Biochemist: The target is an IrrE N-terminal-like domain-containing protein from Sphingomonadales: MPYQKLYHKRQGEGDYLPRQWYLDDALELSWVKKVIIKASNKLPKDRARGFVISHGPNFMHDMNANYTIIVAEGMSREMERFVVIKELMHMYFGPDGGHAATGSAVALDNHFRKFFGNSATITASAHVQAEHEALWMALAVICPEHRRLELKEAVTNRDKGFEDVAALLHIPLHTAKALLSKQFESEISHIIK

The starting nanobody, numbered sequentially along its chain, is: DVQLVESGGGLVHPGGSLRLSCAASGRTSDIVMMGWFRQAPGKDREFVAAIYWSDGDTYYADSVQGRFTISRDNDKNSVYLQMNSLKPEDTAVYYCAAKELKSGGGTYSAEQYWGRGTQVTVSS

Predicted structure:
């Protein structure tokens, strides 16, 4: 699986890798021709952080298509980096389990809203499950697993706070909390085998 | 710059086997991955299998895992798809694909090539 190759490569690197490292790996291991990253002020900043747009309804059949990631303007550098890494995870899905975002921005907003905003809708669709997995896949490659365990122990022993981990790994605070959580370990067991 | 030619398609009964071949020619030195896609009538093109050129590692669509095997000939620019336990749902035009990765100026871009396809029909 292409994601397993990314995960194993990540284990051999240091604590921090720039956004470009992840972009280069995604281009190498996927069928995507080109990745374009754009900022937009058309997104609700408090509700939408990023999404992907393909250039056609059959993105997976047209390997010449661009993979366009749209991020909200005004995010911190740490949040923007994490959003981009998370959107890149979709490039590691196979066509059967992965989703190229297709159709209008309205369709993408509905998917994004289900993932982040609509607590009254609990129905899990293939699209929602894929977005959920992409979130945890991104977390699993933020740092090597042996380092994650060391940082988890350091937080447990009160040698470090979550703020220290967030600063060290260049991620948002809530992302550091998710990374060191028991939920992370549960979710990742289904993705990495 | 790269030309791909598929062969080996045909008509087969359910449970049967076929072996598809794809020969790559032209400037093949920058190929990083080759694979197979398929398209059934009235459906979108879908991924079937891929092989990475550097290490020979493979991956498959869930629908063909355990039934199909992608391989390459080390001495030739060729990939093969061994299709076993064929089902009517496997009926499609099968396309060979290749990905070339070029690095320059601190960015990557990819060129992608397709064959013309070969028909596989699984019918009782």
């Amino acid at each position: 699986m292409p994601y397993q190759k990314l995960y194993h490569k990540r284990q051999g690197e240091g604590d921090y890798l720039p956004r470009q490292w992840y972009l280069d790996d995604a281009l190498e291991l996927s069928w995507v021709k080109k990745v374009i990253i754009k900022a937009s002020n058309k997104l609700p900043k408090d509700r939408a952080r990023g999404f992907v747009i393909s250039h056609g309804p059959n993105f997976m059949h047209d390997m010449n298509a661009n993979y366009t990631i749209i991020v909200a303007e005004g995010m911190s550098r740490e949040m923007e980096r994490f959003v981009v890494i998370k959107e890149l995870m979709h490039m590691y899905f196979g066509p059967d389990g992965g989703h190229a975002a297709t159709g209008s921005a309205v369709a993408l907003d509905n998917h994004f809203r289900k993932f982040f905003g609509n607590s009254a809708t609990i129905t899990a669709s293939a699209h929602v499950q894929a977005e959920h997995e992409a979130l945890w896949m991104a977390l699993a490659v933020i740092c090597p697993e042996h380092r994650r365990l060391e940082l988890k122990e350091a937080v447990t022993n009160r040698d470090k706070g979550f703020e220290d981990v967030a600063a060290l790994l260049h991620i948002p605070l809530h992302t550091a909390k998710a990374l060191l959580s028991k939920q992370f370990e549960s979710e990742i067991s289904h993705i990495i085998k | 710059d790269v030309q791909l030619v598929e062969s080996g398609g045909g008509l087969v009964h359910p449970g049967g086997s076929l072996r598809l071949s794809c020969a790559a020619s032209g400037r093949t030195s920058d190929i990083v991955m080759m694979g197979w896609f398929r398209q059934a009538p009235g459906k979108d093109r879908e991924f079937v299998a891929a092989i990475y050129w550097s290490d020979g590692d493979t991956y498959y669509a869930d629908s063909v895992q355990g039934r199909f095997t992608i391989s390459r000939d080390n001495d030739k620019n060729s990939v093969y798809l061994q299709m076993n336990s064929l089902k009517p749902e496997d009926t499609a035009v099968y396309y060979c694909a290749a990905k070339e990765l070029k690095s320059g100026g601190g960015t990557y871009s990819a060129e992608q090539y397709w064959g013309r396809g070969t028909q596989v029909t699984v019918s009782s």

Structural biologist: All the structures and binding effects here are computed predictions, not measurements.

Biochemist: The first variant has K99R and G106Y, both in CDR3. Lys99 hydrogen-bonds to the target backbone at Leu27, Ser30 and Val32 and packs on its Trp31; Gly106 has no steady contact. Does this help or harm binding?

Structural biologist: It is predicted to harm it, and no reliable pose emerges. Arginine's broad tip may fit those backbone groups poorly, but the tyrosine could also be responsible.

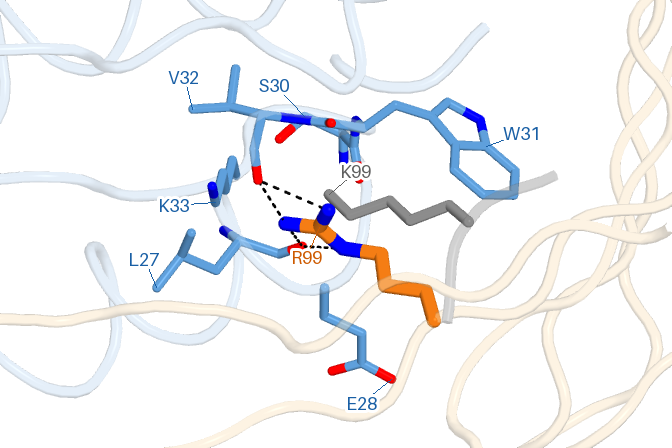
K99R beside target Leu27, Ser30, Trp31 and Val32, with the old side chain gray, the new one orange and target residues blue. Dashes in these pictures mark polar contacts in a single prediction; only those that persist from model to model count as bonds in the text.

Biochemist: Take D57R with A97K. Asp57 in CDR2 forms a salt bridge with target Lys5, and Ala97 in CDR3 rests against target Trp31 and Met63. Is this an improvement over the parent sequence?

Structural biologist: No, it's a large predicted step backward, with the binding mode unresolved. Arginine could repel Lys5, and lysine could force a charge into a small hydrophobic space.

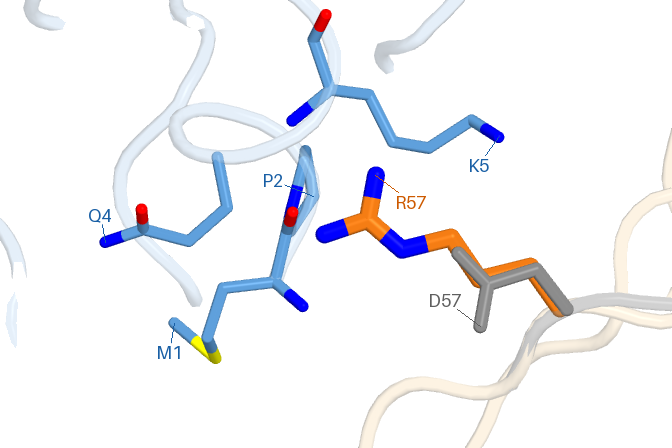
D57R overlaid on the parent pose, near target Pro2, Gln4 and Lys5.

Biochemist: D55A removes CDR2's other salt bridge to target Lys5, and K99Y replaces the lysine that bonds to the target backbone. Would I regret ordering that pair?

Structural biologist: Probably; predicted binding gets much worse, and the nanobody has no clear placement. Losing two sets of polar interactions at once may be too costly.

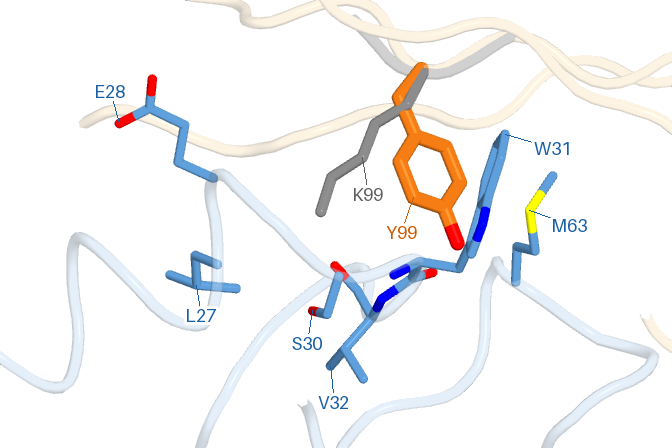
K99Y overlaid on the parent pose, near target Leu27, Ser30, Trp31 and Val32.

Biochemist: D57S replaces the aspartate paired with target Lys5, and Y113R replaces a CDR3 tyrosine that only grazes target Met63. Does this variant hold on as well?

Structural biologist: Yes, about as well in the model, so the parent sequence stays. Ser57 hydrogen-bonds to Lys5, Arg113 makes no lasting contact, and binder Ala50 loses touch with target Trp31. The salt bridge at 57 seems replaceable.

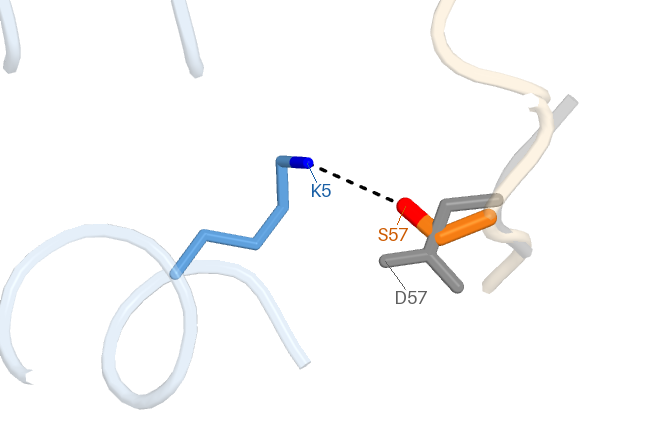
D57S next to target Lys5.

Biochemist: Does K99Y alone, replacing the lysine bonded to target Leu27, Ser30 and Val32, improve or worsen binding?

Structural biologist: It worsens predicted binding and leaves the pose uncertain. Lysine's ammonium group can donate to several backbone carbonyls at once, which tyrosine cannot reproduce. The drop was larger with D55A, suggesting that Asp55 also contributes in this parent sequence.

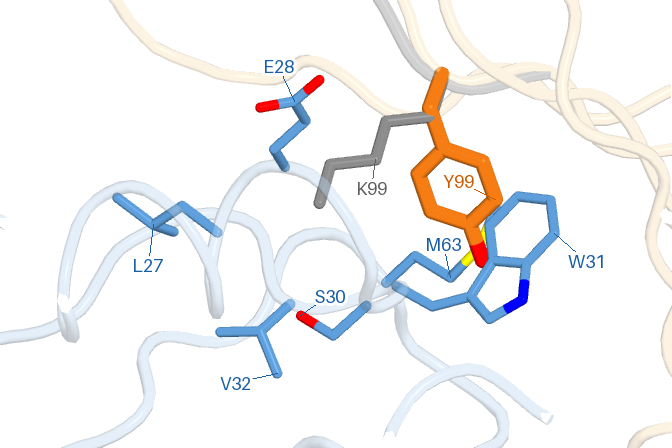
K99Y superimposed on the parent pose, among target Leu27, Ser30, Trp31 and Val32.

Biochemist: Now M33L and Y52F. Met33 in CDR1 leans on target Trp31. Tyr52 in CDR2 contacts target Lys5 and Leu29 and hydrogen-bonds to Leu29's backbone. Help or harm?

Structural biologist: Harm, by prediction, with no dependable pose. Phenylalanine lacks the hydroxyl for that bond, and leucine is less adaptable than methionine; either might matter.

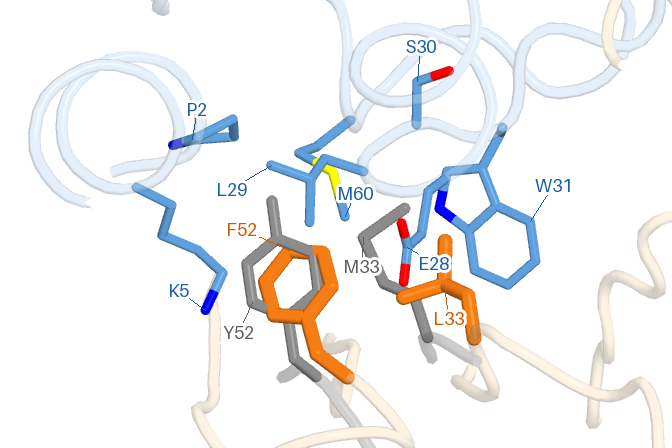
Y52F and M33L near target Lys5, Leu29 and Trp31.

Biochemist: Is D57W with K99P an improvement? It replaces the salt bridge to target Lys5 and the lysine that grips the backbone around target Ser30.

Structural biologist: No, it's computed to be far worse, and the complex is poorly defined. Proline cannot donate those hydrogen bonds and may distort CDR3, though the bulky tryptophan could share the blame.

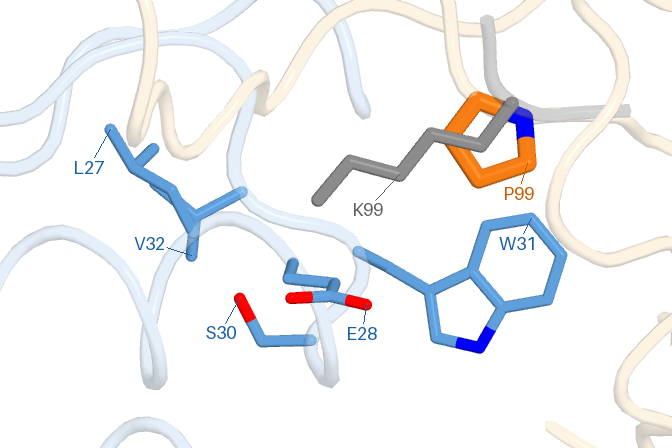
K99P overlaid on the parent pose, beside target Leu27, Ser30 and Val32.

Biochemist: Gln112 in CDR3 hydrogen-bonds to the target backbone at Trp31 and Met63 and lies against target Lys33 and Met63. Is Q112W something I'd regret ordering?

Structural biologist: Probably; expected binding falls sharply, without a trustworthy pose. In this parent sequence, the large ring may fail to make up for glutamine's hydrogen bonds.

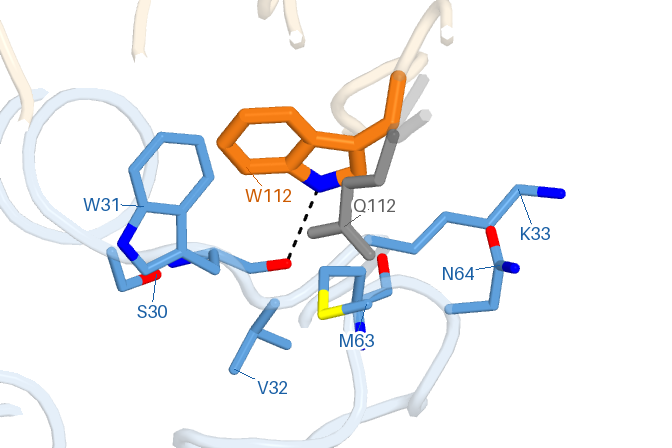
Q112W near target Trp31, Lys33 and Met63.

Biochemist: Suppose Q112W comes with Y52R, replacing both that glutamine and the tyrosine against target Lys5 and Leu29. Does the variant hold on as well as the parent sequence?

Structural biologist: Yes, and even better by prediction, so it becomes the parent sequence. The pose shifts. Arg52 forms salt bridges with target Asp25 and Glu28 and contacts Leu29, despite the like charge of Lys9 nearby. Trp112 packs on target Trp31 and Met63.

Binder Val32 and Lys99 gain contacts with target Glu28, and Tyr59 with target Leu29. Meanwhile, binder Met33 leaves target Trp31, Tyr59 leaves target Pro2, and Asp55 loses its salt bridge. Since Q112W alone fared badly, Arg52 probably favors a pose that accommodates the tryptophan, although Y52R is untested by itself.

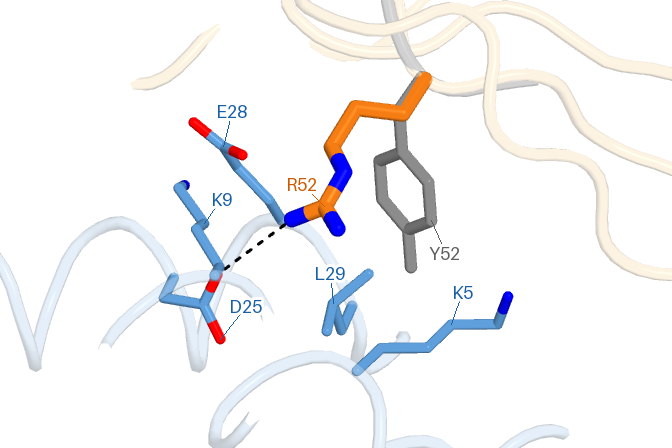
Y52R with the old binder laid onto the new pose, near target Lys9, Asp25, Glu28 and Leu29.

Biochemist: Tyr59 in CDR2 now contacts target Lys5 and Leu29, and Thr107 in CDR3 contacts target Lys34. Do Y59L and T107V improve or worsen binding?

Structural biologist: They improve it in the model, and both are carried forward. Leu59 keeps only the Lys5 contact, and Val107 stays against Lys34. Aliphatic side chains may suit the lysines' hydrocarbon stems, but the contacts don't explain the gain or single out either mutation.

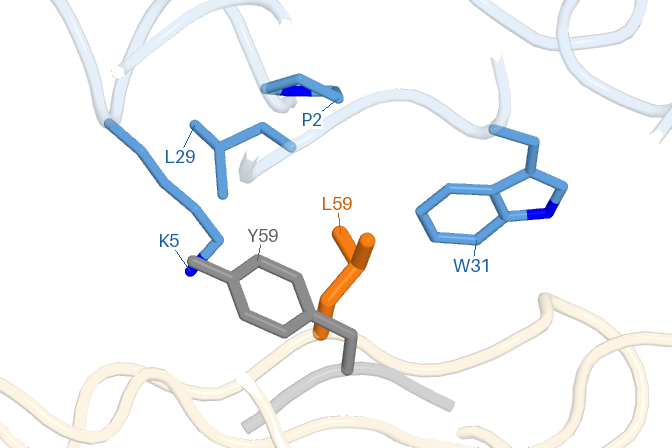
Y59L near target Lys5, Leu29 and Trp31.

Biochemist: In this parent sequence, Gly106 makes a backbone-to-backbone hydrogen bond with target Ile37, and Ser109 in CDR3 touches target Lys34. Do G106S and S109F help or harm?

Structural biologist: They harm predicted binding, although both contacts survive. The cause is unclear; perhaps the loop needs glycine's flexibility or has little room for phenylalanine.

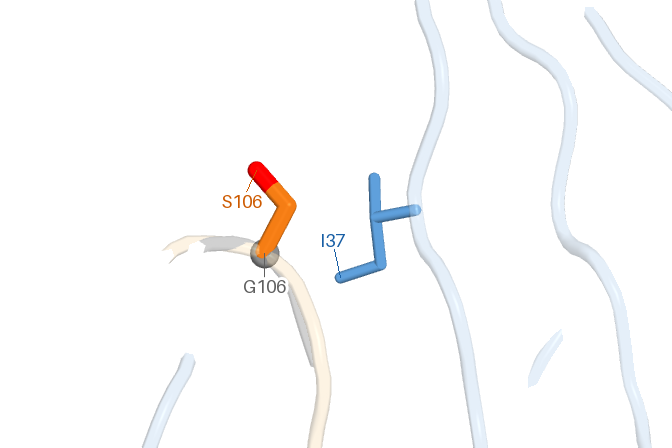
G106S beside target Ile37.

Biochemist: Arg52 bridges target Asp25 and Glu28, touches Leu29 and sits near Lys9. Is R52K an improvement?

Structural biologist: No, it's a major predicted setback, with no convincing pose. Charge alone seems insufficient: arginine's longer reach and forked guanidinium group probably let it engage both acids.

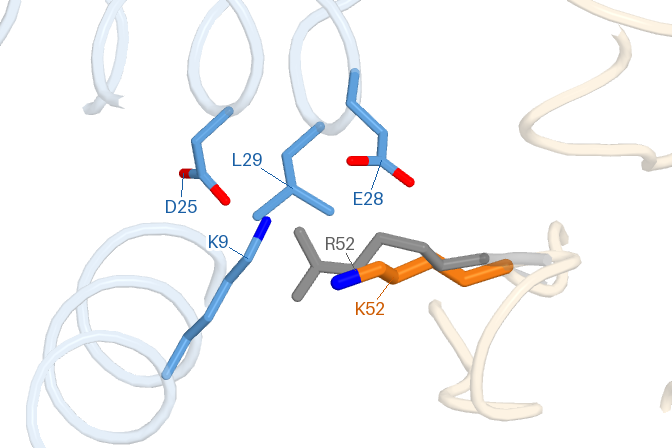
R52K near target Lys9, Asp25, Glu28 and Leu29.

Biochemist: Leu101 in CDR3 rests on target Asp24 and Leu27, while Ser109 meets target Lys34. Would I regret L101F with S109P?

Structural biologist: Probably; modelled binding gets much worse and the placement becomes uncertain. Phenylalanine could crowd the target helix, or proline could bend CDR3 away from the neighboring strand.

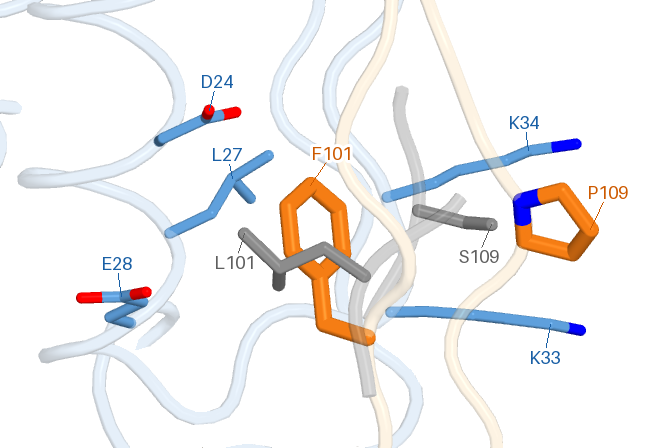
L101F and S109P near target Asp24, Leu27 and Lys34.

Biochemist: Binder Met33 now lies against target Glu28, and Val107 against target Lys34. With M33L and V107Y, does the nanobody hold on as well?

Structural biologist: No, it's expected to hold far less well, and no firm pose emerges. Tyrosine may be too large here. M33L has also appeared in two losing pairs, which is suspicious but inconclusive.

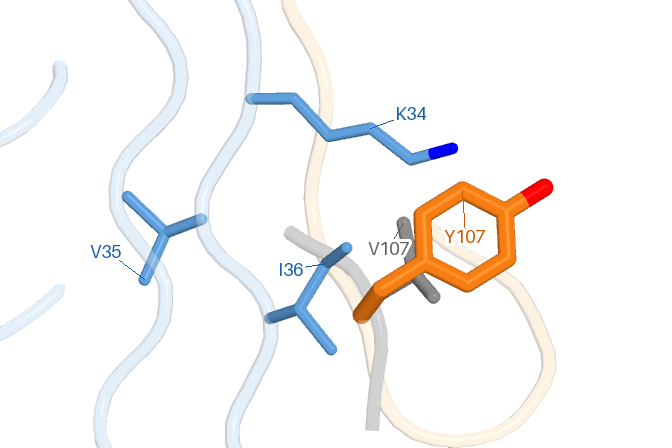
V107Y beside target Lys34, Val35 and Ile36.

Biochemist: Does L101V alone, shortening the side chain on target Asp24 and Leu27, improve or worsen binding?

Structural biologist: It greatly worsens predicted binding. Val101 keeps Leu27 but no longer reaches Asp24. Binder Met33 gains contacts with target Leu29 and Trp31, and Tyr108 with target Leu27, without compensating. Leucine's length seems to fit this helix face.

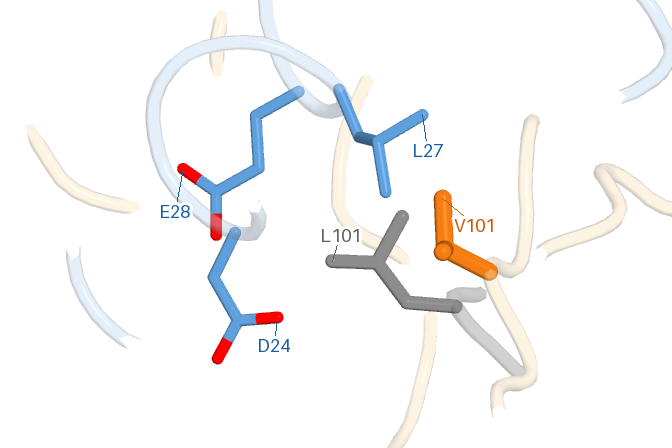
L101V near target Asp24, Leu27 and Glu28.

Biochemist: Consider D57L with A110S. Asp57 packs against target Lys5 and forms a salt bridge with it; Ala110 in CDR3 pairs its backbone with target Lys33. Help or harm?

Structural biologist: The prediction is harm. Leu57 contacts target Lys5 and Leu29, and Ser110 keeps the pairing while adding a hydrogen bond to target Val32's backbone. The salt bridge goes, as does binder Thr58's backbone bond to Lys5, but these contacts don't establish which mutation is costly.

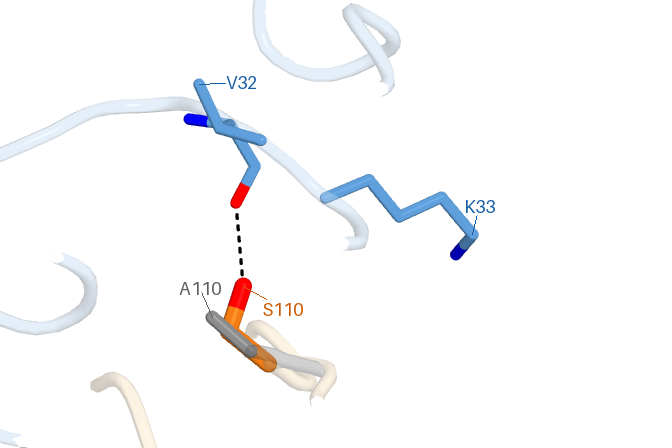
A110S beside target Val32 and Lys33.

Biochemist: G106V changes the glycine paired with target Ile37, and E111Q changes a CDR3 glutamate that just brushes target Lys33. Is that an improvement?

Structural biologist: No, it's a computed step backward. Val106 keeps the backbone bond, Gln111 has no stable contact, and binder Tyr108 loses its packing on target Val35. A branched residue at 106 may strain the loop, though removing the charge near Lys33 could matter too.

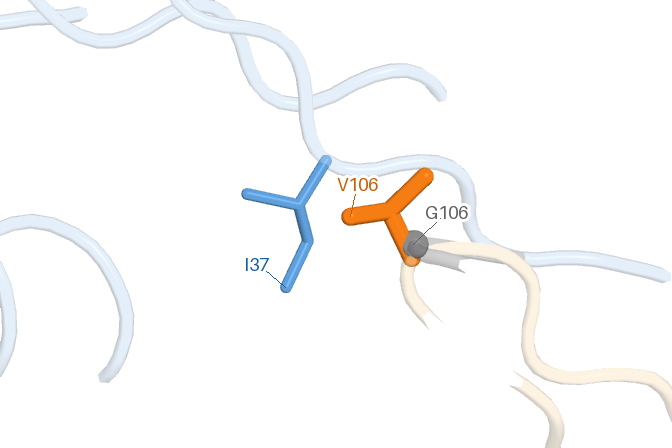
G106V next to target Ile37.

Biochemist: Is D57V, replacing the aspartate that packs and pairs with target Lys5, something I'd regret ordering?

Structural biologist: No, it improves predicted binding and is kept. Val57 packs on Lys5, and binder Leu101 gains contact with target Glu28. The salt bridge and Thr58's bond disappear here too, so those losses alone are unlikely to explain the D57L and A110S result. An exposed salt bridge may be worth less than compact packing on the lysine's stem.

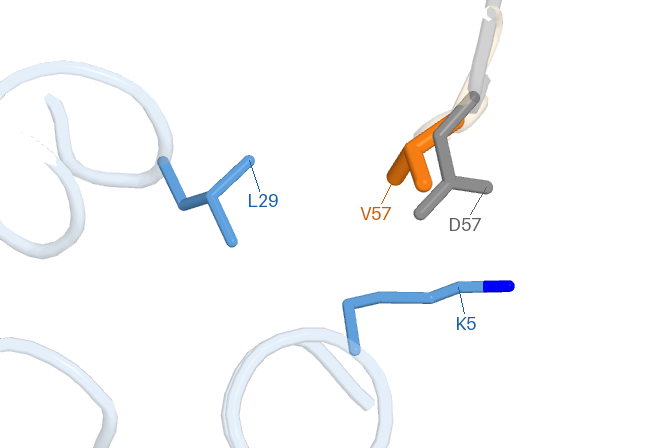
D57V near target Lys5 and Leu29.

Biochemist: Which design comes out best overall?

Structural biologist: The one carrying Y52R, D57V, Y59L, T107V and Q112W. It is predicted to bind far better than the start, with moderate confidence in its interface: DVQLVESGGGLVHPGGSLRLSCAASGRTSDIVMMGWFRQAPGKDREFVAAIRWSDGVTLYADSVQGRFTISRDNDKNSVYLQMNSLKPEDTAVYYCAAKELKSGGGVYSAEWYWGRGTQVTVSS

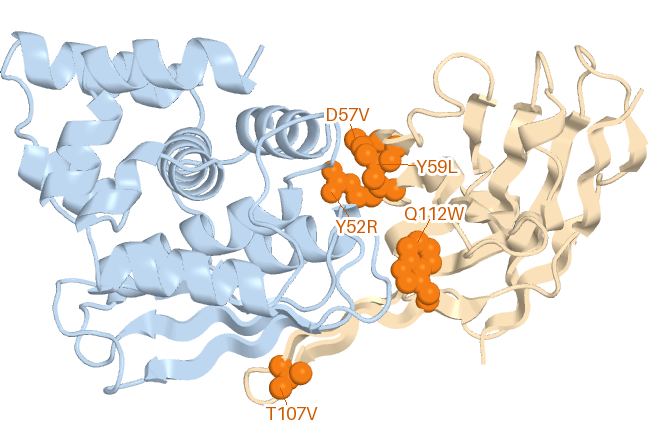
The final complex, with the target pale blue, the binder pale orange and side chains that differ from the start as orange spheres.

Biochemist: So what does this target want from a binder?

Structural biologist: Along the target helix, the predictions favor arginine at binder position 52 for Asp25 and Glu28, lysine at 99 for the backbone of Leu27, Glu28 and Ser30, and leucine at 101 against Asp24, Leu27 and Glu28. Target Trp31 and Met63 suit aromatic partners: binder Trp112, when accompanied by Arg52, and framework Phe37, Phe47 and Trp114.

The favored design also pairs the backbones of binder Gly106, Tyr108 and Ala110 with target Ile37, Val35 and Lys33. Modest aliphatic side chains at binder positions 57, 59 and 107 meet target Lys5, Leu29 and Lys34, respectively.

The predictions argue against lysine at 52, valine at 101, tyrosine at 99 and Q112W alone. Other replacements of Lys99, or changes to binder Met33, Gly106 and Ser109, also look risky, though that evidence comes only from paired mutations.